User: The target is a phage protein from Nitrobacter: MLQIPETSSALKPMPIKRRRKRTPSPFDVIDKNISPVTGEGDLEGELDRLAASNEASAMVGIYWAYVGAAEAILGEDNKPRAETAADFLGGEWCHLINKSYAVADRLKRIPVTRGNAYLVAAALMHAASAMGANLTEIAAVAGALAVREAEAR
The starting design is a 71-residue minibinder: SIVRFDPKDGPFSARVEAVELLRGSETEDRSVLDMRVIFRDGSEPRDFRVIFDKTVFPPDIYLDEIPPPPQ

Predicted starting complex, target first:
């Protein structure tokens, strides 16, 4: 139904070869996160490896891949479709959201550096809000990470 | 409206004792959170404003430190 905003008036960027940051497609990130060793179902092993190597940016990417795929499914739920397809999409939505929560849980425990503080904060605040955290709990995530960013200056 | 951290929970918790929400608002498009960070070592608390911009994907975060009140 809605066109992507960058389809219309943004098509005449004044300046030139403006560096438009590519928004990752959920499918781009999912493809990168499918392990060639396992193919599926070894998310927890991959998260353990990434956490042990302090690969916060990769874990954040995986988080947003699952969230983005789930949001794409929500967009399809607003379109007319057969009832059987709606049942499948609802099940896939739950699956993807639960995977995103698994990533967020591991992100809470890795060391946060100046280079990854904003990335980790955005993911953890989003996860907390999606799980129904109140504003004080969301602020607690933000405040703990804000100190790290301020100190890095 | 305060969350306290267990120092065993991780690197953030080892330094930060608590975060108190001073003010908060949330809309569909953004959250604005003013918070006070309380440290375990007795340093003066620091206040921050965090804006969580939900109009883009992934969401953006903006962080500013709020100046201390006048003496």
């Amino acid at each position: 139904m809605l066109q992507i905003p960058e389809t219309s008036s943004a098509l005449k960027p004044m300046p030139i070869k403006r560096r438009r940051k590519r928004t990752p497609s959920p499918f781009d990130v999912i493809d990168k996160n499918i392990s060639p060793v396992t193919g599926e179902g070894d998310l927890e092993g991959e998260l353990d490896r990434l956490a042990a190597s302090n690969e916060a940016s990769a874990m954040v990417g995986i988080y947003w891949a699952y969230v983005g795929a789930a949001e794409a499914i929500l967009g399809e739920d607003n379109k007319p479709r057969a009832e059987t397809a709606a049942d499948f999409l609802g099940g896939e939505w739950c699956h993807l959201i639960n995977k995103s929560y698994a990533v967020a849980d591991r992100l809470k425990r890795i060391p946060v550096t100046r280079g990854n503080a904003y990335l980790v904060a955005a993911a953890l605040m989003h996860a907390a809000s999606a799980m129904g955290a109140n504003l004080t709990e969301i602020a607690a995530v933000a405040g703990a990470l804000a100190v790290r960013e301020a100190e890095a200056r | 409206s305060i969350v306290r951290f267990d120092p065993k929970d991780g690197p953030f918790s080892a330094r930060v004792e608590a975060v108190e929400l001073l003010r908060g608002s949330e809309t569909e498009d953004r959250s604005v959170l003013d918070m006070r960070v309380i440290f375990r070592d007795g340093s003066e608390p620091r206040d921050f404003r965090v804006i969580f911009d939900k109009t883009v994907f992934p969401p953006d975060i903006y962080l500013d430190e709020i100046p201390p009140p006048p003496q």
Where do they meet?

Advisor: The binder's strands and loops cover a mostly helical site, spanning parts of target Leu107 to Glu151 and a patch around target Trp64. All structures and binding changes here are computed, and none is checked by measurement.

User: Binder Ile61, on strand 5, touches target Tyr118, Ala121, Ala122 and Met125. Does I61E favour or disfavour complex formation?

Advisor: It is predicted to disfavour it strongly. No reliable pose emerges, probably because burying a carboxylate against this nonpolar patch is costly. The start remains the incumbent, the best design so far and the basis for the next round.

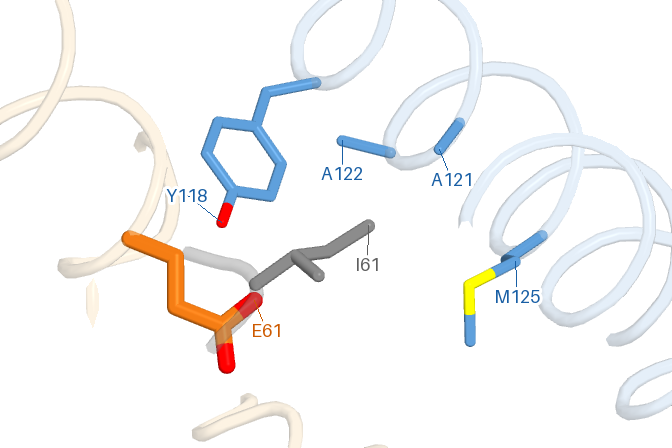
I61E overlaid on the earlier pose near target Tyr118, Ala121, Ala122 and Met125, with the old side chain gray, the new orange and target residues blue. Dashes in these pictures mark polar contacts in a single prediction; some don't hold up in repeat predictions, and the text doesn't count them.

User: Binder Ser1 grazes target Thr136 from the chain's tip. Does S1L weaken or strengthen association?

Advisor: It greatly weakens predicted association. The binder cannot be placed with confidence, which so marginal a contact does not explain.

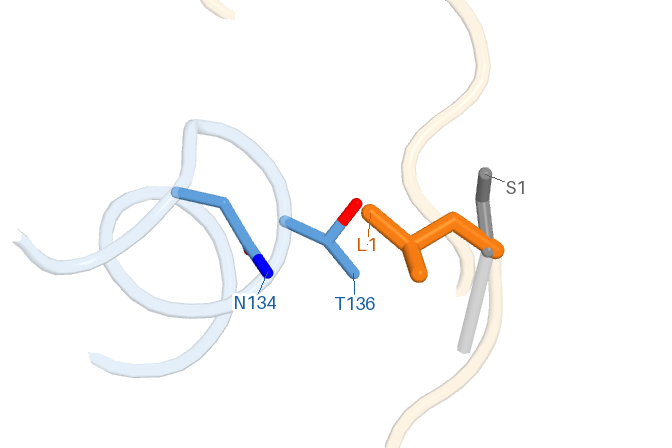
S1L overlaid on the earlier pose, beside target Asn134 and Thr136.

User: Binder Phe52, on strand 4, meets target Ala122, Met125 and His126. Does F52L lose or gain affinity?

Advisor: Neither, as modelled, so the incumbent stays. Leucine reaches the same residues and apparently supplies enough nonpolar surface, although binder Val19 loses target Gly143 and binder Leu63 loses target Tyr118.

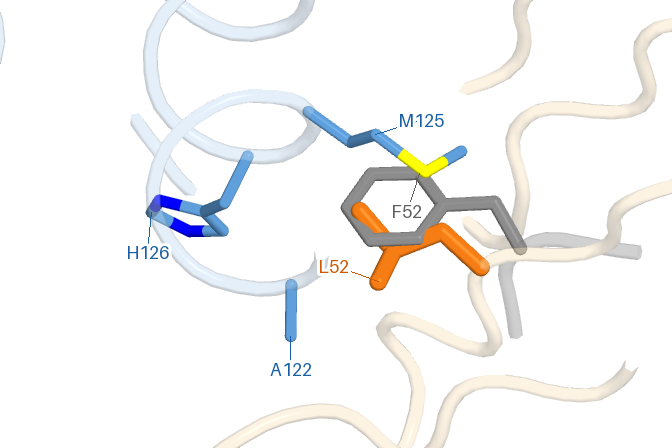
F52L beside target Ala122, Met125 and His126.

User: Binder Val19, on strand 2, rests against target Ala140 and Gly143. What is the expected effect of V19A?

Advisor: Binding is expected to diminish, and the pose becomes uncertain. Alanine may be too short to reach such small target residues.

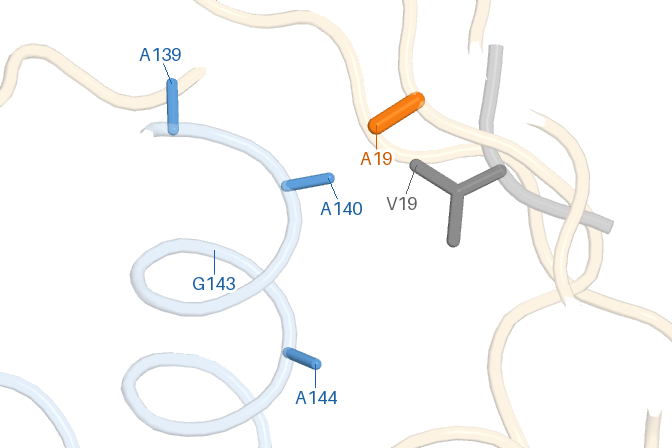
V19A near target Ala140 and Gly143.

User: Binder Leu63, on strand 5, contacts target Tyr118, Ala146 and Glu149. Is complex formation favoured or disfavoured by L63F?

Advisor: Strongly favoured in the prediction, making this the incumbent. The ring keeps those partners and adds target Leu145, while binder Leu21 gains target Ala139. A larger, flat side chain probably fills the space between the helices better.

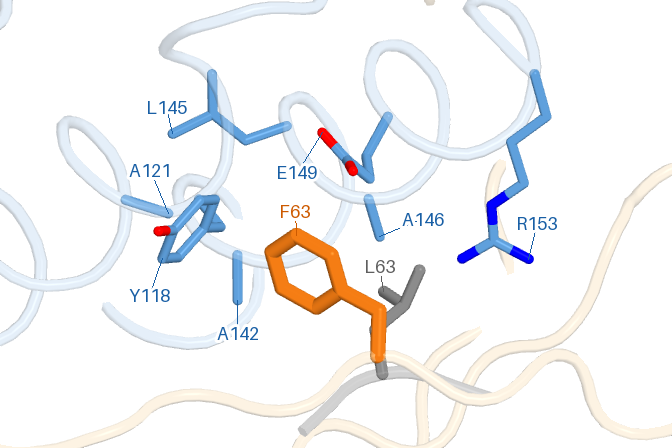
L63F among target Tyr118, Leu145, Ala146 and Glu149.

User: Binder Phe57, in a loop, lies against target Trp64, Val67 and Gly68. Does F57N weaken or strengthen association?

Advisor: It sharply weakens computed association. Asparagine only brushes target Glu71, and binder Leu21 loses target Ala139. A small amide seems a poor replacement for a ring on this hydrophobic patch.

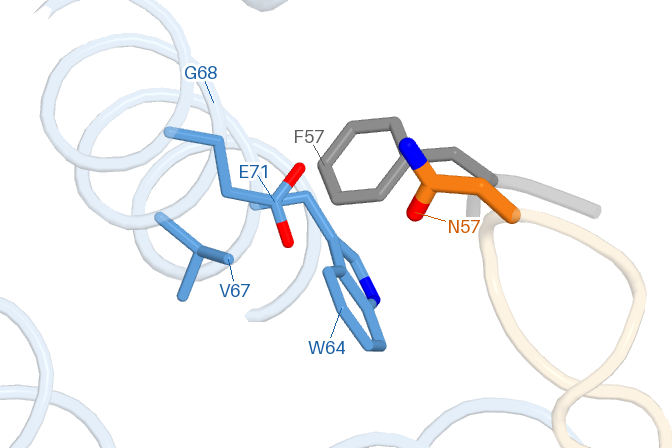
F57N with target Trp64, Val67, Gly68 and Glu71.

User: Binder Phe52 still touches target Ala122, Met125 and His126. Does F52Y lose or gain affinity against the incumbent?

Advisor: It gains predicted affinity and is carried forward with L63F. Tyrosine stays against target Ala122 and Met125 and hydrogen-bonds to the Ala122 backbone. That bond plausibly outweighs losing its contact with target His126 and that of binder Leu21 with target Ala139.

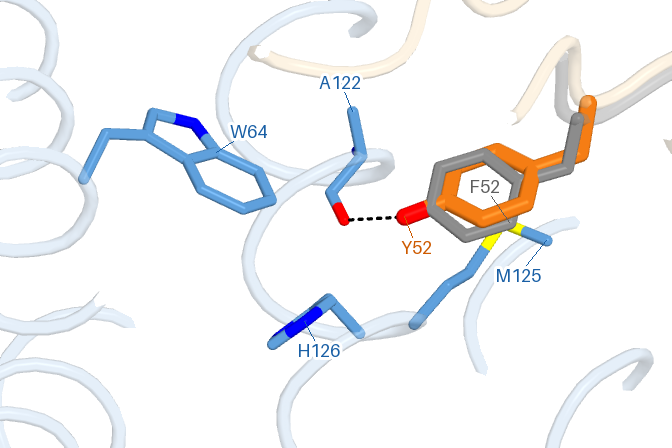
F52Y beside target Ala122, Met125 and His126.

User: What should F57T do to binding, given that binder Phe57 covers target Trp64, Val67 and Gly68?

Advisor: It is expected to diminish binding greatly. Threonine makes no lasting target contact, suggesting that, like asparagine, it lacks the ring's reach and nonpolar area.

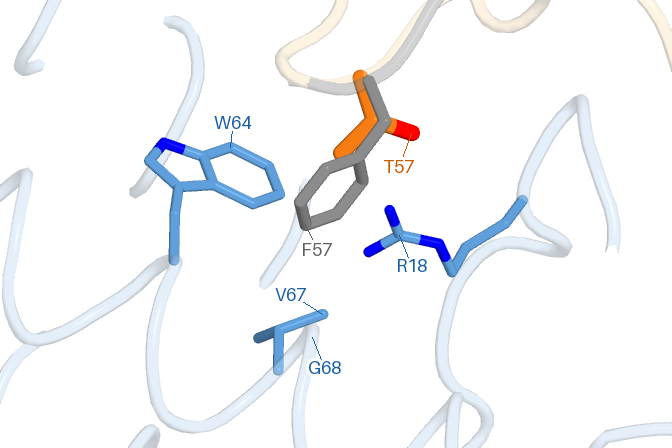
F57T near target Trp64, Val67 and Gly68.

User: Binder Leu21, on strand 2, touches target Leu135 and Thr136, while binder Phe57 covers the Trp64 patch. Does L21V/F57I favour or disfavour the complex?

Advisor: It heavily disfavours the modelled complex, leaving no dependable pose. Both replacements are hydrophobic but smaller and beta-branched, so shape may matter, though neither can be blamed individually.

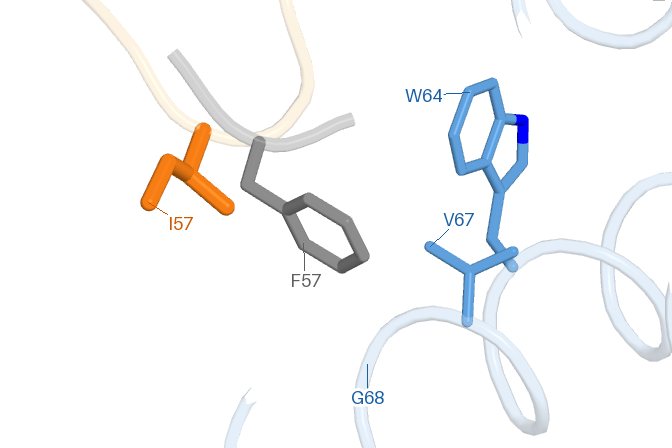
F57I overlaid on the earlier pose, by target Trp64, Val67 and Gly68.

User: Binder Pro59, in a loop, leans on target Trp64. Is association weaker or stronger with P59G?

Advisor: Much weaker, by prediction. Glycine holds no steady contact and the pose shifts, separating binder Pro11 from target Arg109 and breaking binder Tyr52's hydrogen bond. Proline likely provides both a contact surface and loop stiffness.

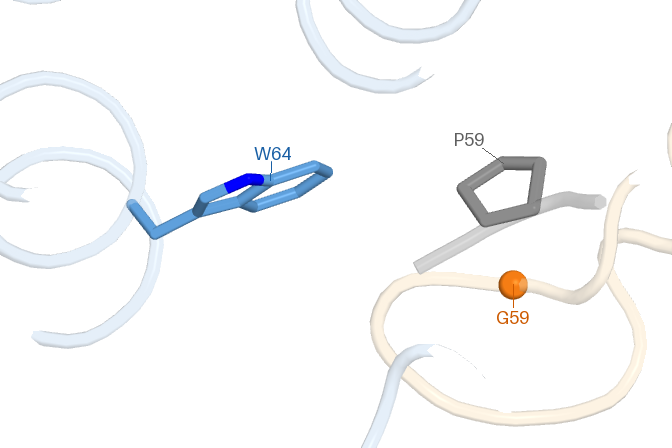
P59G beside target Trp64.

User: On strand 2, binder Leu21 meets target Leu135 and Thr136, and binder Gly24 skims Leu135. Does L21G/G24F lose or gain affinity?

Advisor: It loses a great deal of computed affinity and has no trustworthy pose. Glycine could loosen the strand, or phenylalanine could crowd its neighbours, but this round cannot separate the two.

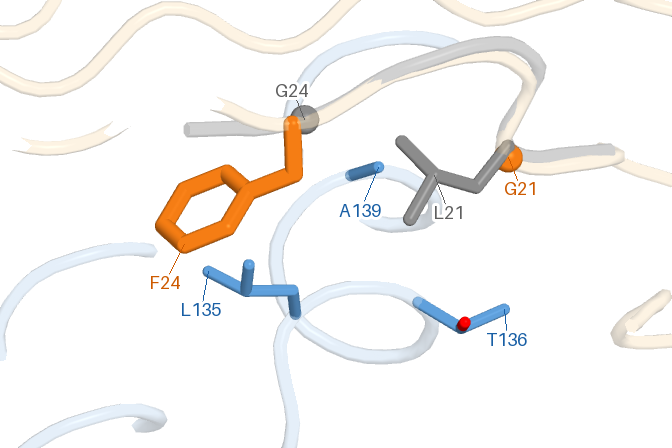
L21G/G24F overlaid on the earlier pose, near target Leu135, Thr136 and Ala139.

User: Binder Pro11, in a loop, contacts target Arg109, Ile110 and Pro111, and binder Glu26, on strand 2, contacts target Leu135. What is expected of P11Q/E26Y?

Advisor: Binding is expected to fall steeply. Glutamine meets target Lys108 instead, while tyrosine keeps Leu135. The pose shifts, binder Phe12 trades target Lys108 for Val141, and binder Leu33 loses target Ile138. Losing proline's rigidity may contribute, but neither substitution is isolated.

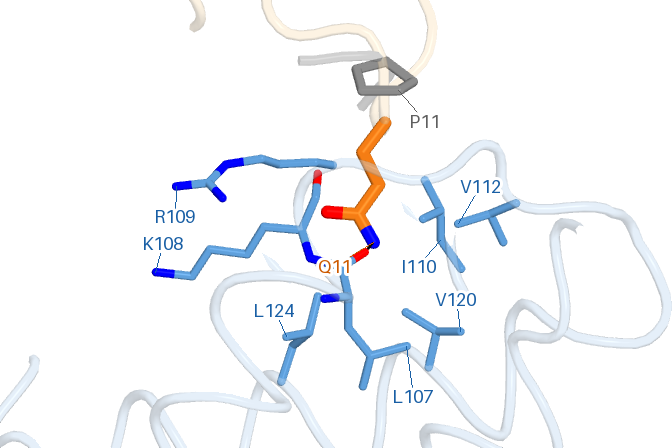
P11Q near target Lys108, Arg109 and Ile110.

User: Binder Leu21 sits on target Leu135 and Thr136, and binder Ile61 on target Tyr118, Ala121, Ala122 and Met125. Is complex formation favoured or disfavoured by L21Q/I61K?

Advisor: Strongly disfavoured, as computed, with no convincing placement. Both put polar groups on largely nonpolar surfaces. That echoes I61E, although either could be responsible here.

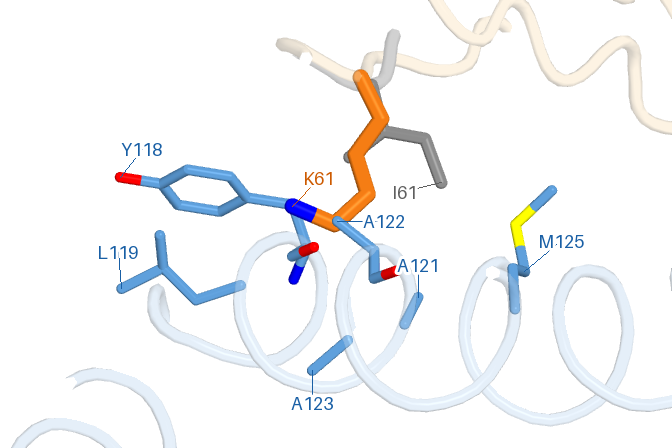
I61K overlaid on the earlier pose, by target Tyr118, Ala121, Ala122 and Met125.

User: Binder Tyr52 touches target Ala122 and Met125 and bonds to the Ala122 backbone. Does Y52L weaken or strengthen association?

Advisor: It greatly weakens predicted association. Leucine keeps both neighbours but cannot make the hydrogen bond, and binder Phe12 loses target Lys108. Since leucine roughly matches phenylalanine in the starting design, tyrosine's advantage probably lies in its hydroxyl.

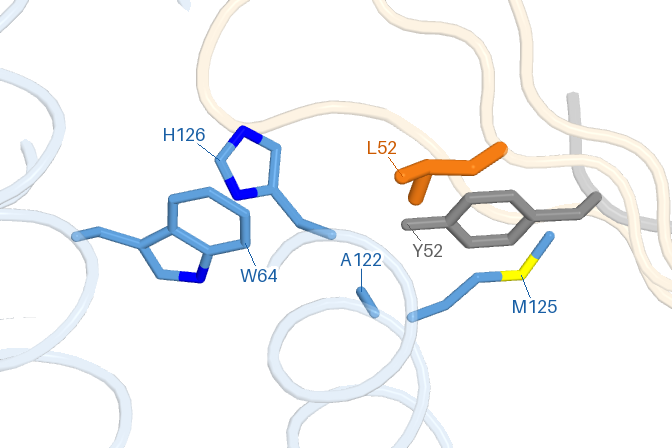
Y52L beside target Ala122 and Met125.

User: Binder Met35, on strand 3, lies over target Ala139, Ala142 and Gly143. Does M35R lose or gain affinity?

Advisor: Modelled affinity drops sharply. The binder adopts a different pose, where arginine touches target Phe88, forms a salt bridge with target Glu92 and hydrogen-bonds to the backbone of target Val37. The original patch presumably cannot accommodate a buried charge.

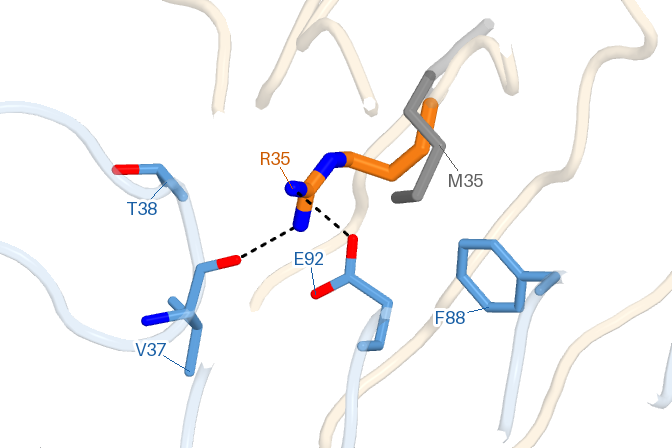
M35R with the old binder overlaid on the new pose, near target Val37, Phe88 and Glu92.

User: Binder Phe63 now contacts target Tyr118, Ala146 and Glu149. How is F63R expected to affect binding?

Advisor: A large decrease is expected. Arginine touches target Ala146 and Ala150 and forms a salt bridge with Glu149, but leaves Tyr118. Binder Phe12 and Ile61 lose target Lys108 and Ala121 respectively, while binder Leu33 gains target Leu135. The charge pair apparently cannot replace hydrophobic packing.

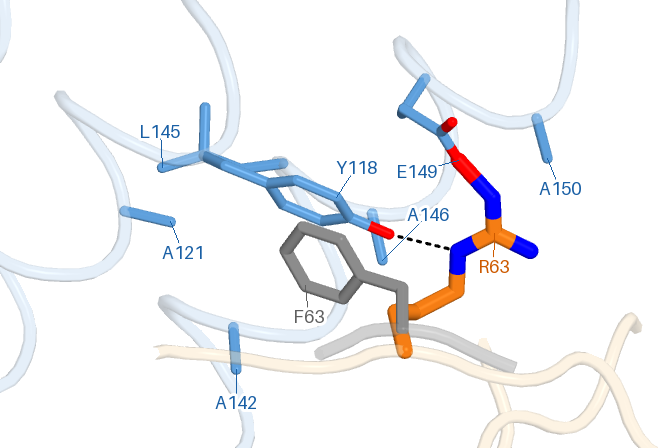
F63R among target Tyr118, Ala146, Glu149 and Ala150.

User: Binder Val37, on strand 3, meets target Gly143 and Val147. Does V37N favour or disfavour complex formation?

Advisor: It strongly disfavours it in the prediction. Yet asparagine keeps Val147 and hydrogen-bonds to the Gly143 backbone, and binder Leu21, Leu33 and Phe63 gain target Ala139, Leu135 and Leu145 respectively. The contacts do not explain the loss, though stripping water from an amide may be costly.

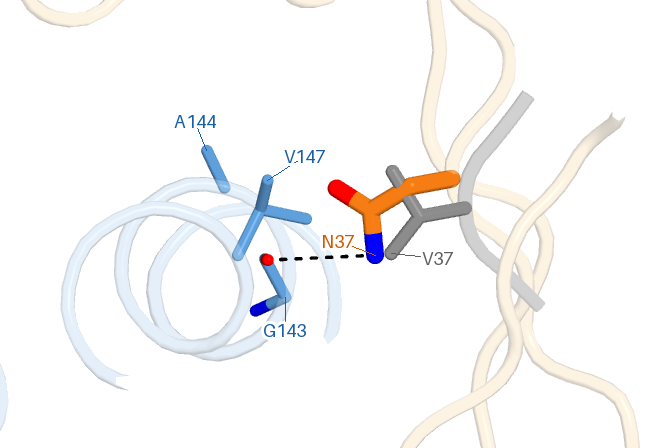
V37N beside target Gly143, Ala144 and Val147.

User: Binder Phe12, in a loop, touches target Lys108, Val112, Leu124 and Leu145, and binder Ile61 touches target Tyr118, Ala121, Ala122 and Met125. Does F12I/I61V weaken or strengthen association?

Advisor: It strengthens predicted association and becomes the incumbent. Binder Ile12 exchanges target Leu124 for Ala144, and binder Val61 keeps only Ala121 and Ala122. Binder Phe63 gains target Ala117, Ala121 and Leu145, while binder Met35 loses target Ala142. The smaller side chains may let Phe63 settle closer, but neither substitution earns the credit alone.

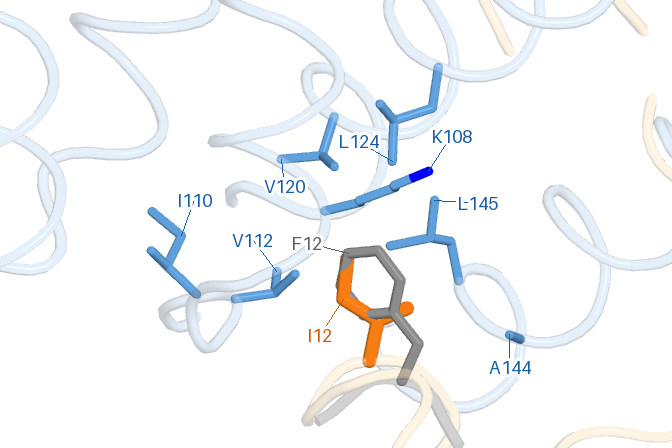
F12I among target Lys108, Val112, Leu124, Ala144 and Leu145.

User: Which design is best overall?

Advisor: F12I/F52Y/I61V/L63F has a confidently modelled interface and is predicted to bind far better than the start: SIVRFDPKDGPISARVEAVELLRGSETEDRSVLDMRVIFRDGSEPRDFRVIYDKTVFPPDVYFDEIPPPPQ

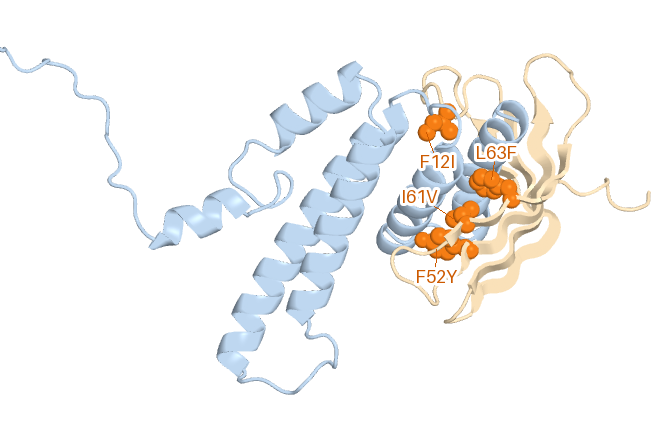
The final complex, with the target pale blue, the binder pale orange and the F12I/F52Y/I61V/L63F side chains as orange spheres.

User: What does this target want from a binder?

Advisor: The predictions favour a closely fitted hydrophobic sheet over the target's alanine-rich helices, with binder Val19, Met35 and Val37 covering the stretch from target Ala139 to Val147. They prefer phenylalanine at binder position 63, between target Tyr118 and Ala146, and tyrosine at 52, bonding to the target Ala122 backbone. Binder Phe57 and Pro59 suit the target Trp64 patch, and smaller branched hydrophobes at binder positions 12 and 61 help as a pair.

They argue against charge at binder positions 35, 61 and 63, small polar residues at 37 and 57, trimming Val19 or Pro59, and leucine at position 1. Keeping binder Pro11 and Leu21 looks prudent, though that evidence comes only from paired substitutions. A new salt bridge or hydrogen bond is not enough by itself: the polar addition that improves predicted binding also preserves the hydrophobic ring beneath it.